# Side-chain edits in a minibinder against a transcriptional regulator

The surface covered by the binder ran along a target helix bearing aromatic and acidic side chains and extended onto neighboring strands and loops. The target was a transcriptional regulator, or possibly one domain of it, and the binder was an 81-residue helical miniprotein.

Target sequence: MNLMETGFGIDPTPRRADGEYMAHAKITTPAADGQEPQIIMSGDLAAFDEREDAIVYARTWALEWIDDVKGFRKAAK

Starting binder: QKKKKSKKEAKIIQIVRIVEYFLGGGIDDMSREQKEYLIKLLEEAIEILDELPDTENPDEYKEIKEFFKKILEKLKKKLAQ

A model of the two together, with the target as the first chain:
Amino acid sequence: MNLMETGFGIDPTPRRADGEYMAHAKITTPAADGQEPQIIMSGDLAAFDEREDAIVYARTWALEWIDDVKGFRKAAK
Amino acid sequence: QKKKKSKKEAKIIQIVRIVEYFLGGGIDDMSREQKEYLIKLLEEAIEILDELPDTENPDEYKEIKEFFKKILEKLKKKLAQ
């Protein structure tokens, strides 16, 4: 994903939990029409044995969230 | 013990985060199209919550469902004006 072109940032760094990798996404939103940039935390999503699986899961979750936000913004007044 | 969230549960959390994000701007500032978009998301979330088996439907999901229903009601009311 080209984060500079979308203006959204995704940090899919997993959290360690009980010897597993917990998928977690931090999304940074761009400044838009009267809104300041915000940080959106997914919270714990799913635990994986492999770090890369947790990263892919979290990034996919974040991309879906961003797509919904973009759809909402396209429906603006 | 820690519980792995299902795909359905992960989707509910996505919608919670979307609702929180856009409600910060206020419902009255939303266009008709924006209200319709959010209604669609809320209806999807409620359907997912209704489909969860009783063994996977803790009290916090019931609270989320009530929250979604309240927002859905407000949006539909505003569109009917």

The binder's first helix lay against target W61, W65, D68 and V69, while its second helix reached target F72, A75 and A76. All structures and outcomes described here were computed, and none was measured. Each variant was made from, and compared with, the best design so far, called the template.

## 1. K2H, Q14Y and M30F

Binder K2 had no steady target contact, Q14 in the first helix hydrogen-bonded to target E64 and the W61 backbone, and loop residue M30 rested on target F72. Replacing all three was predicted to weaken binding. The variant could not be placed reliably on the target, and no single edit could be blamed.

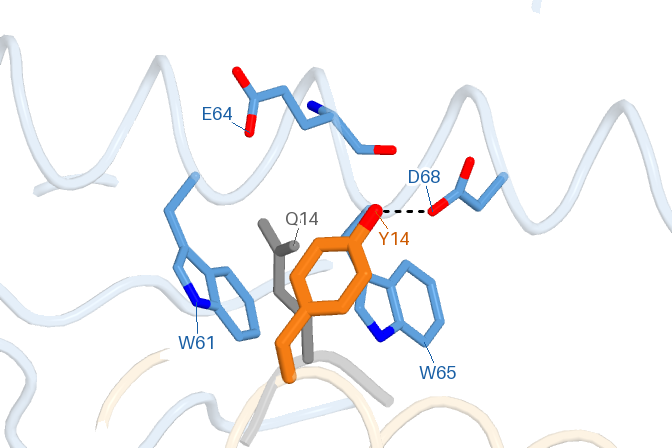
Q14Y beside target W61, E64, W65 and D68, with the old side chain in gray, the new one in orange and target residues in blue. The close-ups each come from a single predicted structure, whose polar contacts are dashed; the discussion ignores those that don't recur across predictions.

## 2. D54K

This edit reversed the charge of a binder loop residue that made no lasting target contact. It was predicted to be neutral. The lysine also stayed off the target, which probably explained the tolerance, although some contacts elsewhere lapsed.

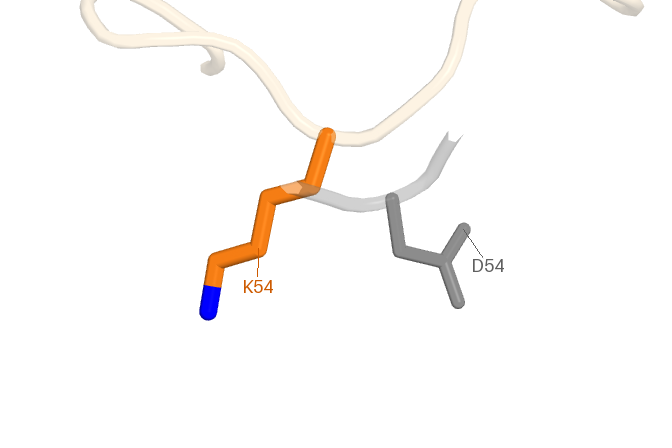
D54K, with no target residue near enough to be drawn.

## 3. F22Y

Binder F22, late in the first helix, lay against target V69 and F72. Adding a hydroxyl was predicted to be deleterious. Tyrosine kept both partners, but binder Y21 lost target V69 and binder Q34 lost its hydrogen bond to the target F72 backbone. A polar extension in this nonpolar patch may have displaced its neighbors.

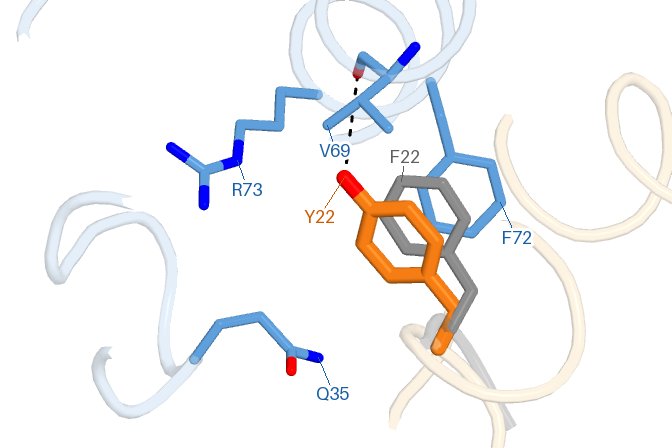
F22Y with target Q35, V69, F72 and R73.

## 4. Q14D, Q34E and L41I

Binder Q14 engaged target W61 and E64. In the second helix, Q34 touched target F72, A75 and A76, and L41 grazed target D68. The combined edits were predicted to destabilize the complex severely, and no dependable binding arrangement emerged. Repulsion between the new D14 and acidic target E64 and D68 was a plausible cause, but was not tested separately.

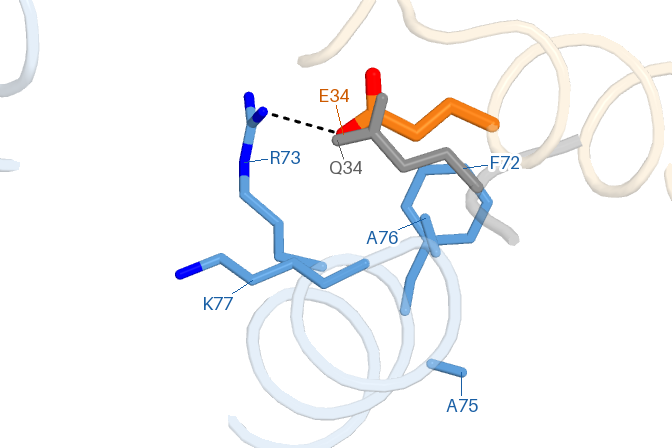
Q34E near target F72, R73, A75 and A76.

## 5. K4A

Binder K4, in the N-terminal loop, leaned on target A46. Shortening it left predicted binding about the same. Alanine made the same contact, suggesting that neither length nor charge mattered much there.

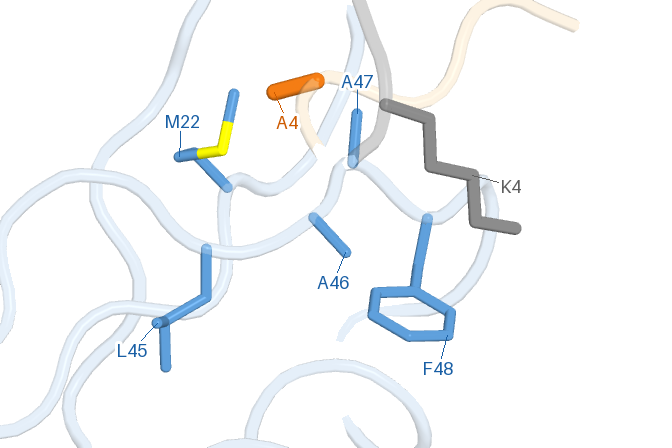
K4A alongside target L45, A46 and A47.

## 6. K2A, R17A and Y37F

Binder K2 had no stable partner. R17, in the first helix, lay across target I40, W61 and W65 and hydrogen-bonded to the M41 and S42 backbone. Binder Y37, in the second helix, touched target D68, G71 and F72 and hydrogen-bonded to D68. This variant was predicted to weaken binding.

The new A2 brushed target A47, A17 retained only target W65, and F37 kept its packing without the hydrogen bonds. Reduced coverage at position 17 was a likely contributor, though the edits were not separated.

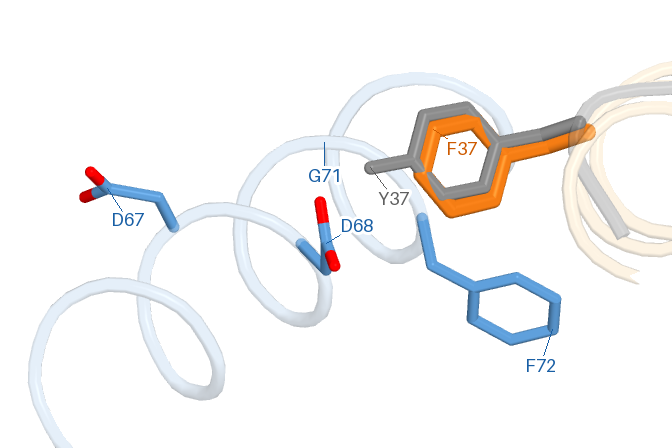
Y37F with target D67, D68, G71 and F72.

## 7. Q14K, E33G and Y37F

Binder Q14 hydrogen-bonded to target E64 and the W61 backbone, E33 in the second helix touched target A75, and Y37 hydrogen-bonded to target D68. Together the edits were predicted to strengthen binding, and this variant became the template.

K14 stretched along target W61, E64 and W65 and formed a salt bridge with D68. G33 scarcely reached target A75, F37 kept its packing, and binder I13 gained contact with target L45. Lysine's long hydrocarbon stem and positive tip appeared well matched to this aromatic, acidic site, but the gain belonged to the set of edits.

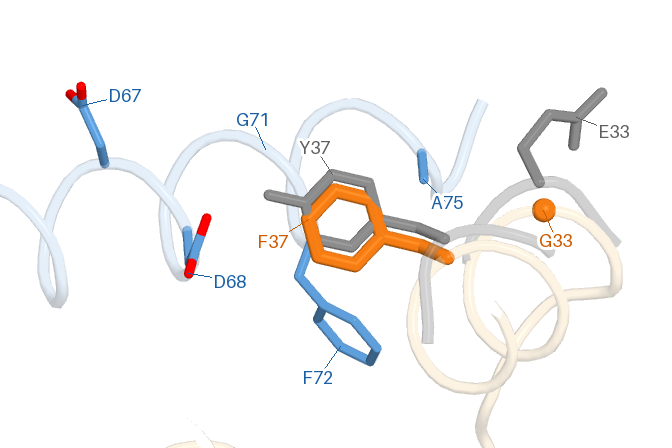
Y37F and E33G near target D68, G71, F72 and A75.

## 8. K5L, F22I and Q34W

Binder loop residue K5 touched target L45, F22 covered target V69 and F72, and Q34 met target F72, A75 and A76. Predicted binding was much weaker after these edits, with no reliable placement of the binder. Tryptophan may have crowded the end of the target helix, although the other edits could also have contributed.

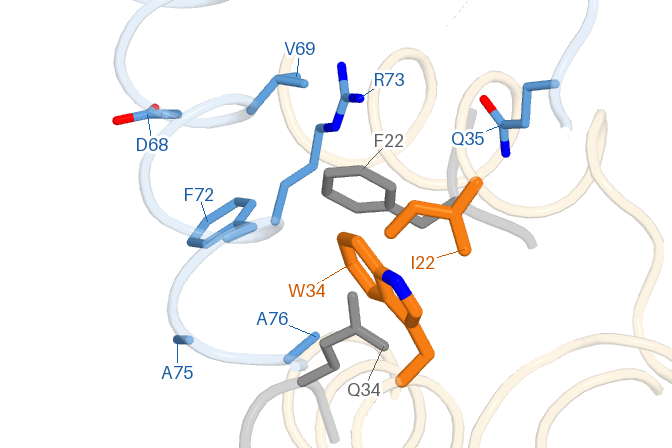
Q34W and F22I with target V69, F72, A75 and A76.

## 9. K14W

The template's K14 lay along target W61, E64 and W65 and paired with D68. Tryptophan here was predicted to be strongly deleterious. The binder no longer had a well-defined position, possibly because the rigid ring both removed the charge pair and fitted poorly beside the target's tryptophans.

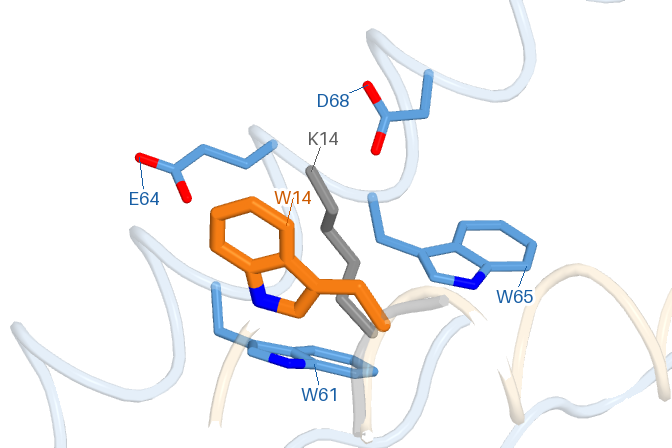
K14W among target W61, E64, W65 and D68.

## 10. Q34V

Binder Q34 hydrogen-bonded to the target F72 backbone and packed against F72, A75 and A76. Valine was predicted to destabilize the complex. It kept only the F72 packing, while binder M30 lost target F72 and S31 lost its hydrogen bond to target A75. The short, nonpolar side chain probably could not hold this end of the interface, despite new contacts along the first helix.

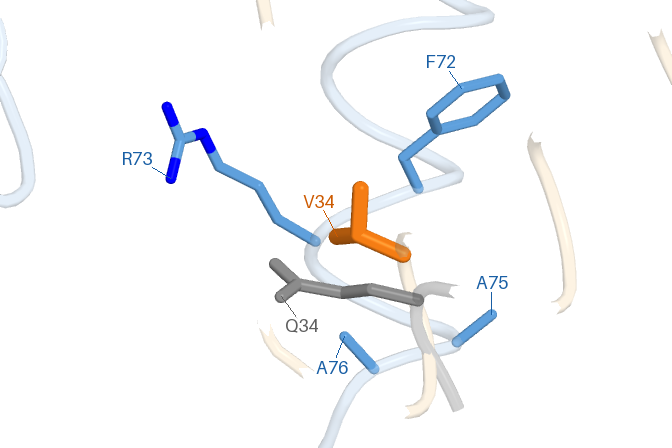
Q34V beside target F72, R73, A75 and A76.

## 11. Y21L

Binder Y21, in the first helix, touched target T29, Q38, I40, W65 and V69 and hydrogen-bonded to Q35 and R73. Leucine was predicted to be neutral, and the template kept tyrosine. L21 contacted only target Q38, W65 and V69, suggesting that this packing supplied most of what the position contributed.

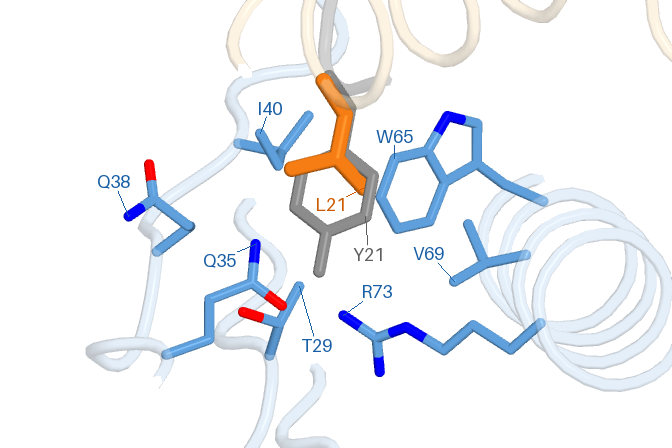
Y21L with target T29, Q35, Q38, I40, W65, V69 and R73.

## 12. I18L

Binder I18 sat in the first helix against target W65 and D68. Exchanging it for its isomer was predicted to strengthen binding greatly, and the edit was carried into the template.

Leucine touched the same residues, and binder K5 lost target L45, so the contacts did not explain the gain. Leucine branches farther from the backbone and favors helices more than isoleucine does, which may have improved the fit.

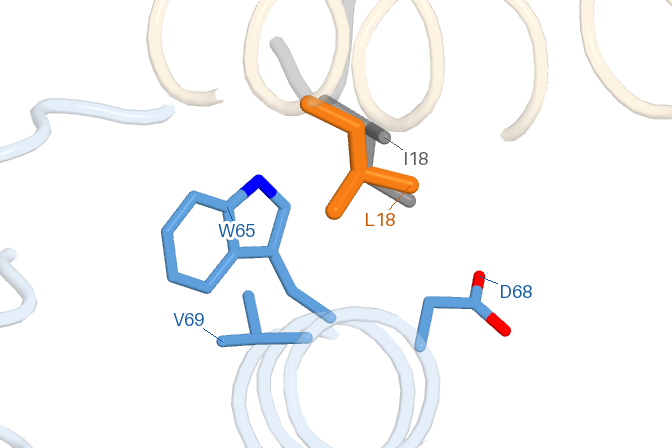
I18L against target W65, D68 and V69.

## 13. F22T

The ring of binder F22 spanned target V69 and F72. Threonine was predicted to be neutral and was not adopted. T22 retained target F72, while binder L18 shifted from target W65 to V69 and binder L38 reached target F72. Neighbors apparently compensated for the smaller side chain.

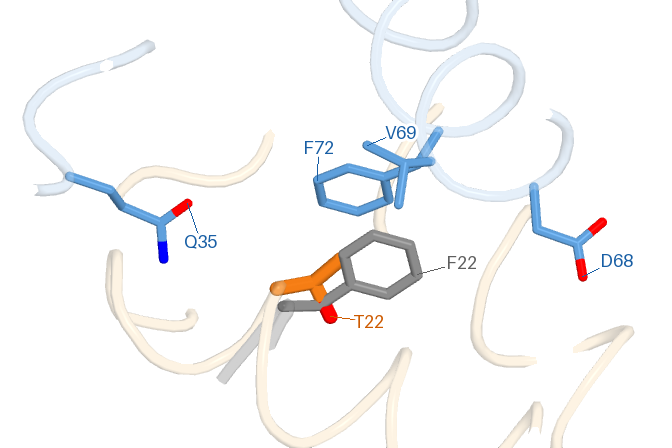
F22T near target Q35, D68, V69 and F72.

## 14. R17L, G25V and K69L

Binder R17 covered target I40, W61 and W65 and bonded to the M41 and S42 backbone. G25 skimmed target Q35, and K69 in the binder's third helix had no steady contact. Predicted binding was essentially unchanged, and the template stood.

L17 preserved the packing without the hydrogen bonds, V25 lightly touched target Q35 and F72, and L69 stayed clear. The retained packing may have been sufficient.

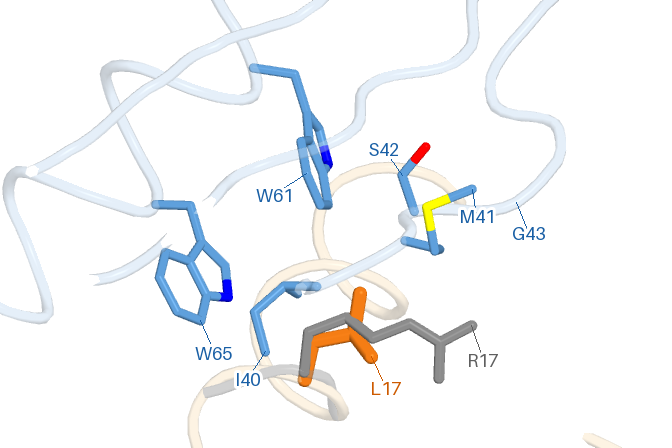
R17L with target I40, M41, S42, W61 and W65.

## 15. R17N, F22Y and G24A

Binder R17 bridged the target's strand and helix, F22 rested on target V69 and F72, and G24 grazed target Q35. These first-helix edits were predicted to weaken binding sharply.

N17 kept target I40 and W65 but lost W61 and the backbone hydrogen bonds. Y22 added a hydrogen bond to the target D68 backbone, and A24 brushed target Q35 and Q38. Both the short polar residue at 17 and F22Y, unfavorable alone in variant 3, may have contributed.

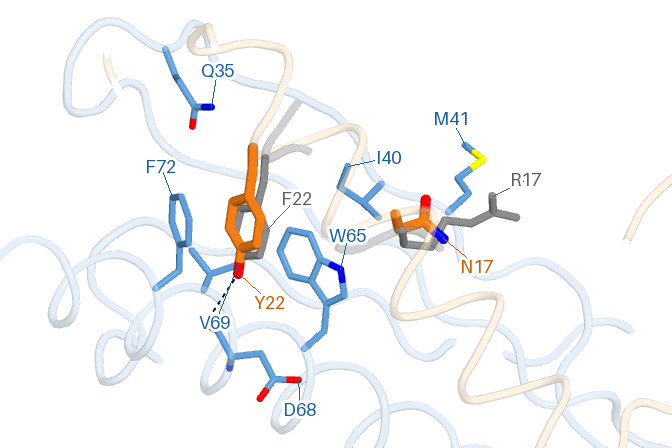
R17N and F22Y near target I40, W65, D68, V69 and F72.

## 16. R17L

This edit alone replaced the binder arginine that touched target I40, W61 and W65 and bonded to the M41 and S42 backbone. It was predicted to be neutral, and arginine was retained. Leucine reproduced only the packing, suggesting that nonpolar coverage could serve as well as arginine's mixture of interactions.

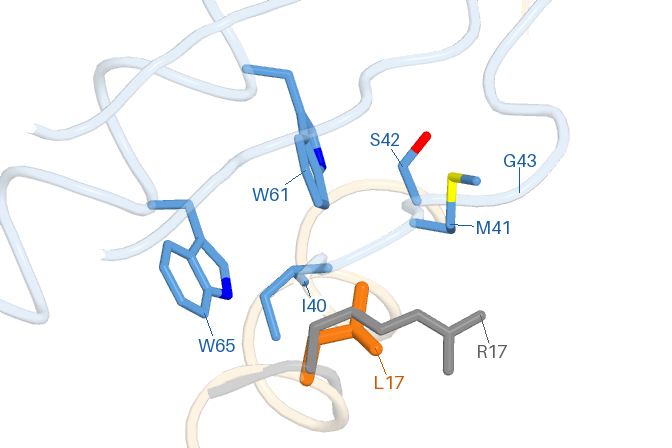
R17L beside target I40, M41, S42, G43, W61 and W65.

## 17. K14A

Binder K14 combined packing on target W61, E64 and W65 with a salt bridge to D68. Truncation was predicted to destabilize the complex greatly, and no trustworthy bound structure resulted. Since alanine was unlikely to clash, the result suggested that lysine's own interactions mattered in this template.

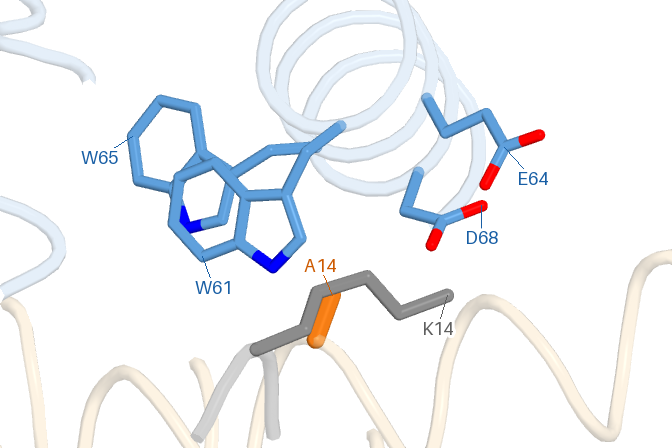
K14A with target W61, E64, W65 and D68.

## 18. E9Q

Binder E9, early in the first helix, had no persistent target contact. Removing its charge was predicted to be neutral, leaving the template in place. Glutamine likewise found no partner, which probably accounted for the result.

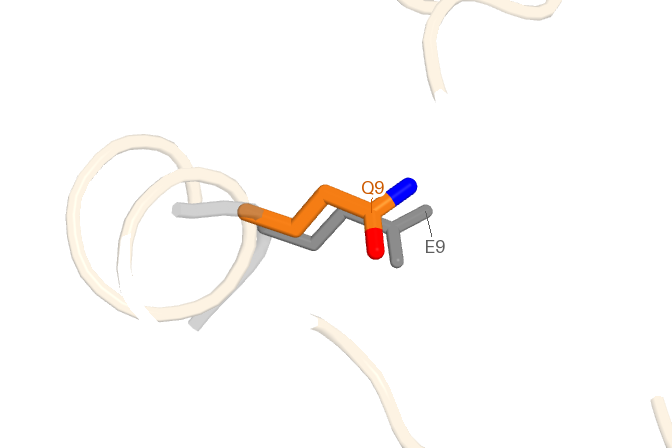
E9Q, with no target residue close enough to show.

## The resulting design

The best design was variant 12, which carried Q14K, I18L, E33G and Y37F. Its interface was modelled with confidence, and its predicted binding was much stronger than that of the starting binder.

Final binder: QKKKKSKKEAKIIKIVRLVEYFLGGGIDDMSRGQKEFLIKLLEEAIEILDELPDTENPDEYKEIKEFFKKILEKLKKKLAQ

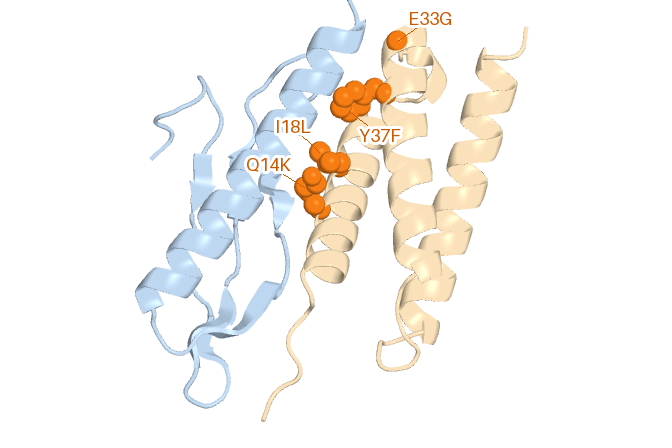
The final complex, with the target in pale blue, the binder in pale orange and side chains that differ from the start as orange spheres.

## What the predictions favored

The predictions favored a binder helix laid against target W61, W65 and D68, with lysine at position 14 for packing and charge pairing and leucine rather than isoleucine at 18. Position 17 appeared to need a side chain able to cover target I40, W61 and W65, as arginine and leucine both did. Around target F72, glutamine was preferred to valine at 34, and phenylalanine at 37 was compatible with the best design.

Binder position 21 tolerated leucine and 22 tolerated threonine, while charge edits at 4, 9 and 54 made little difference. The predictions argued against alanine or tryptophan at 14, tyrosine at 22 and valine at 34. Tyrosine or aspartate at 14 and alanine or asparagine at 17 also appeared unfavorable, but were tested only alongside other edits.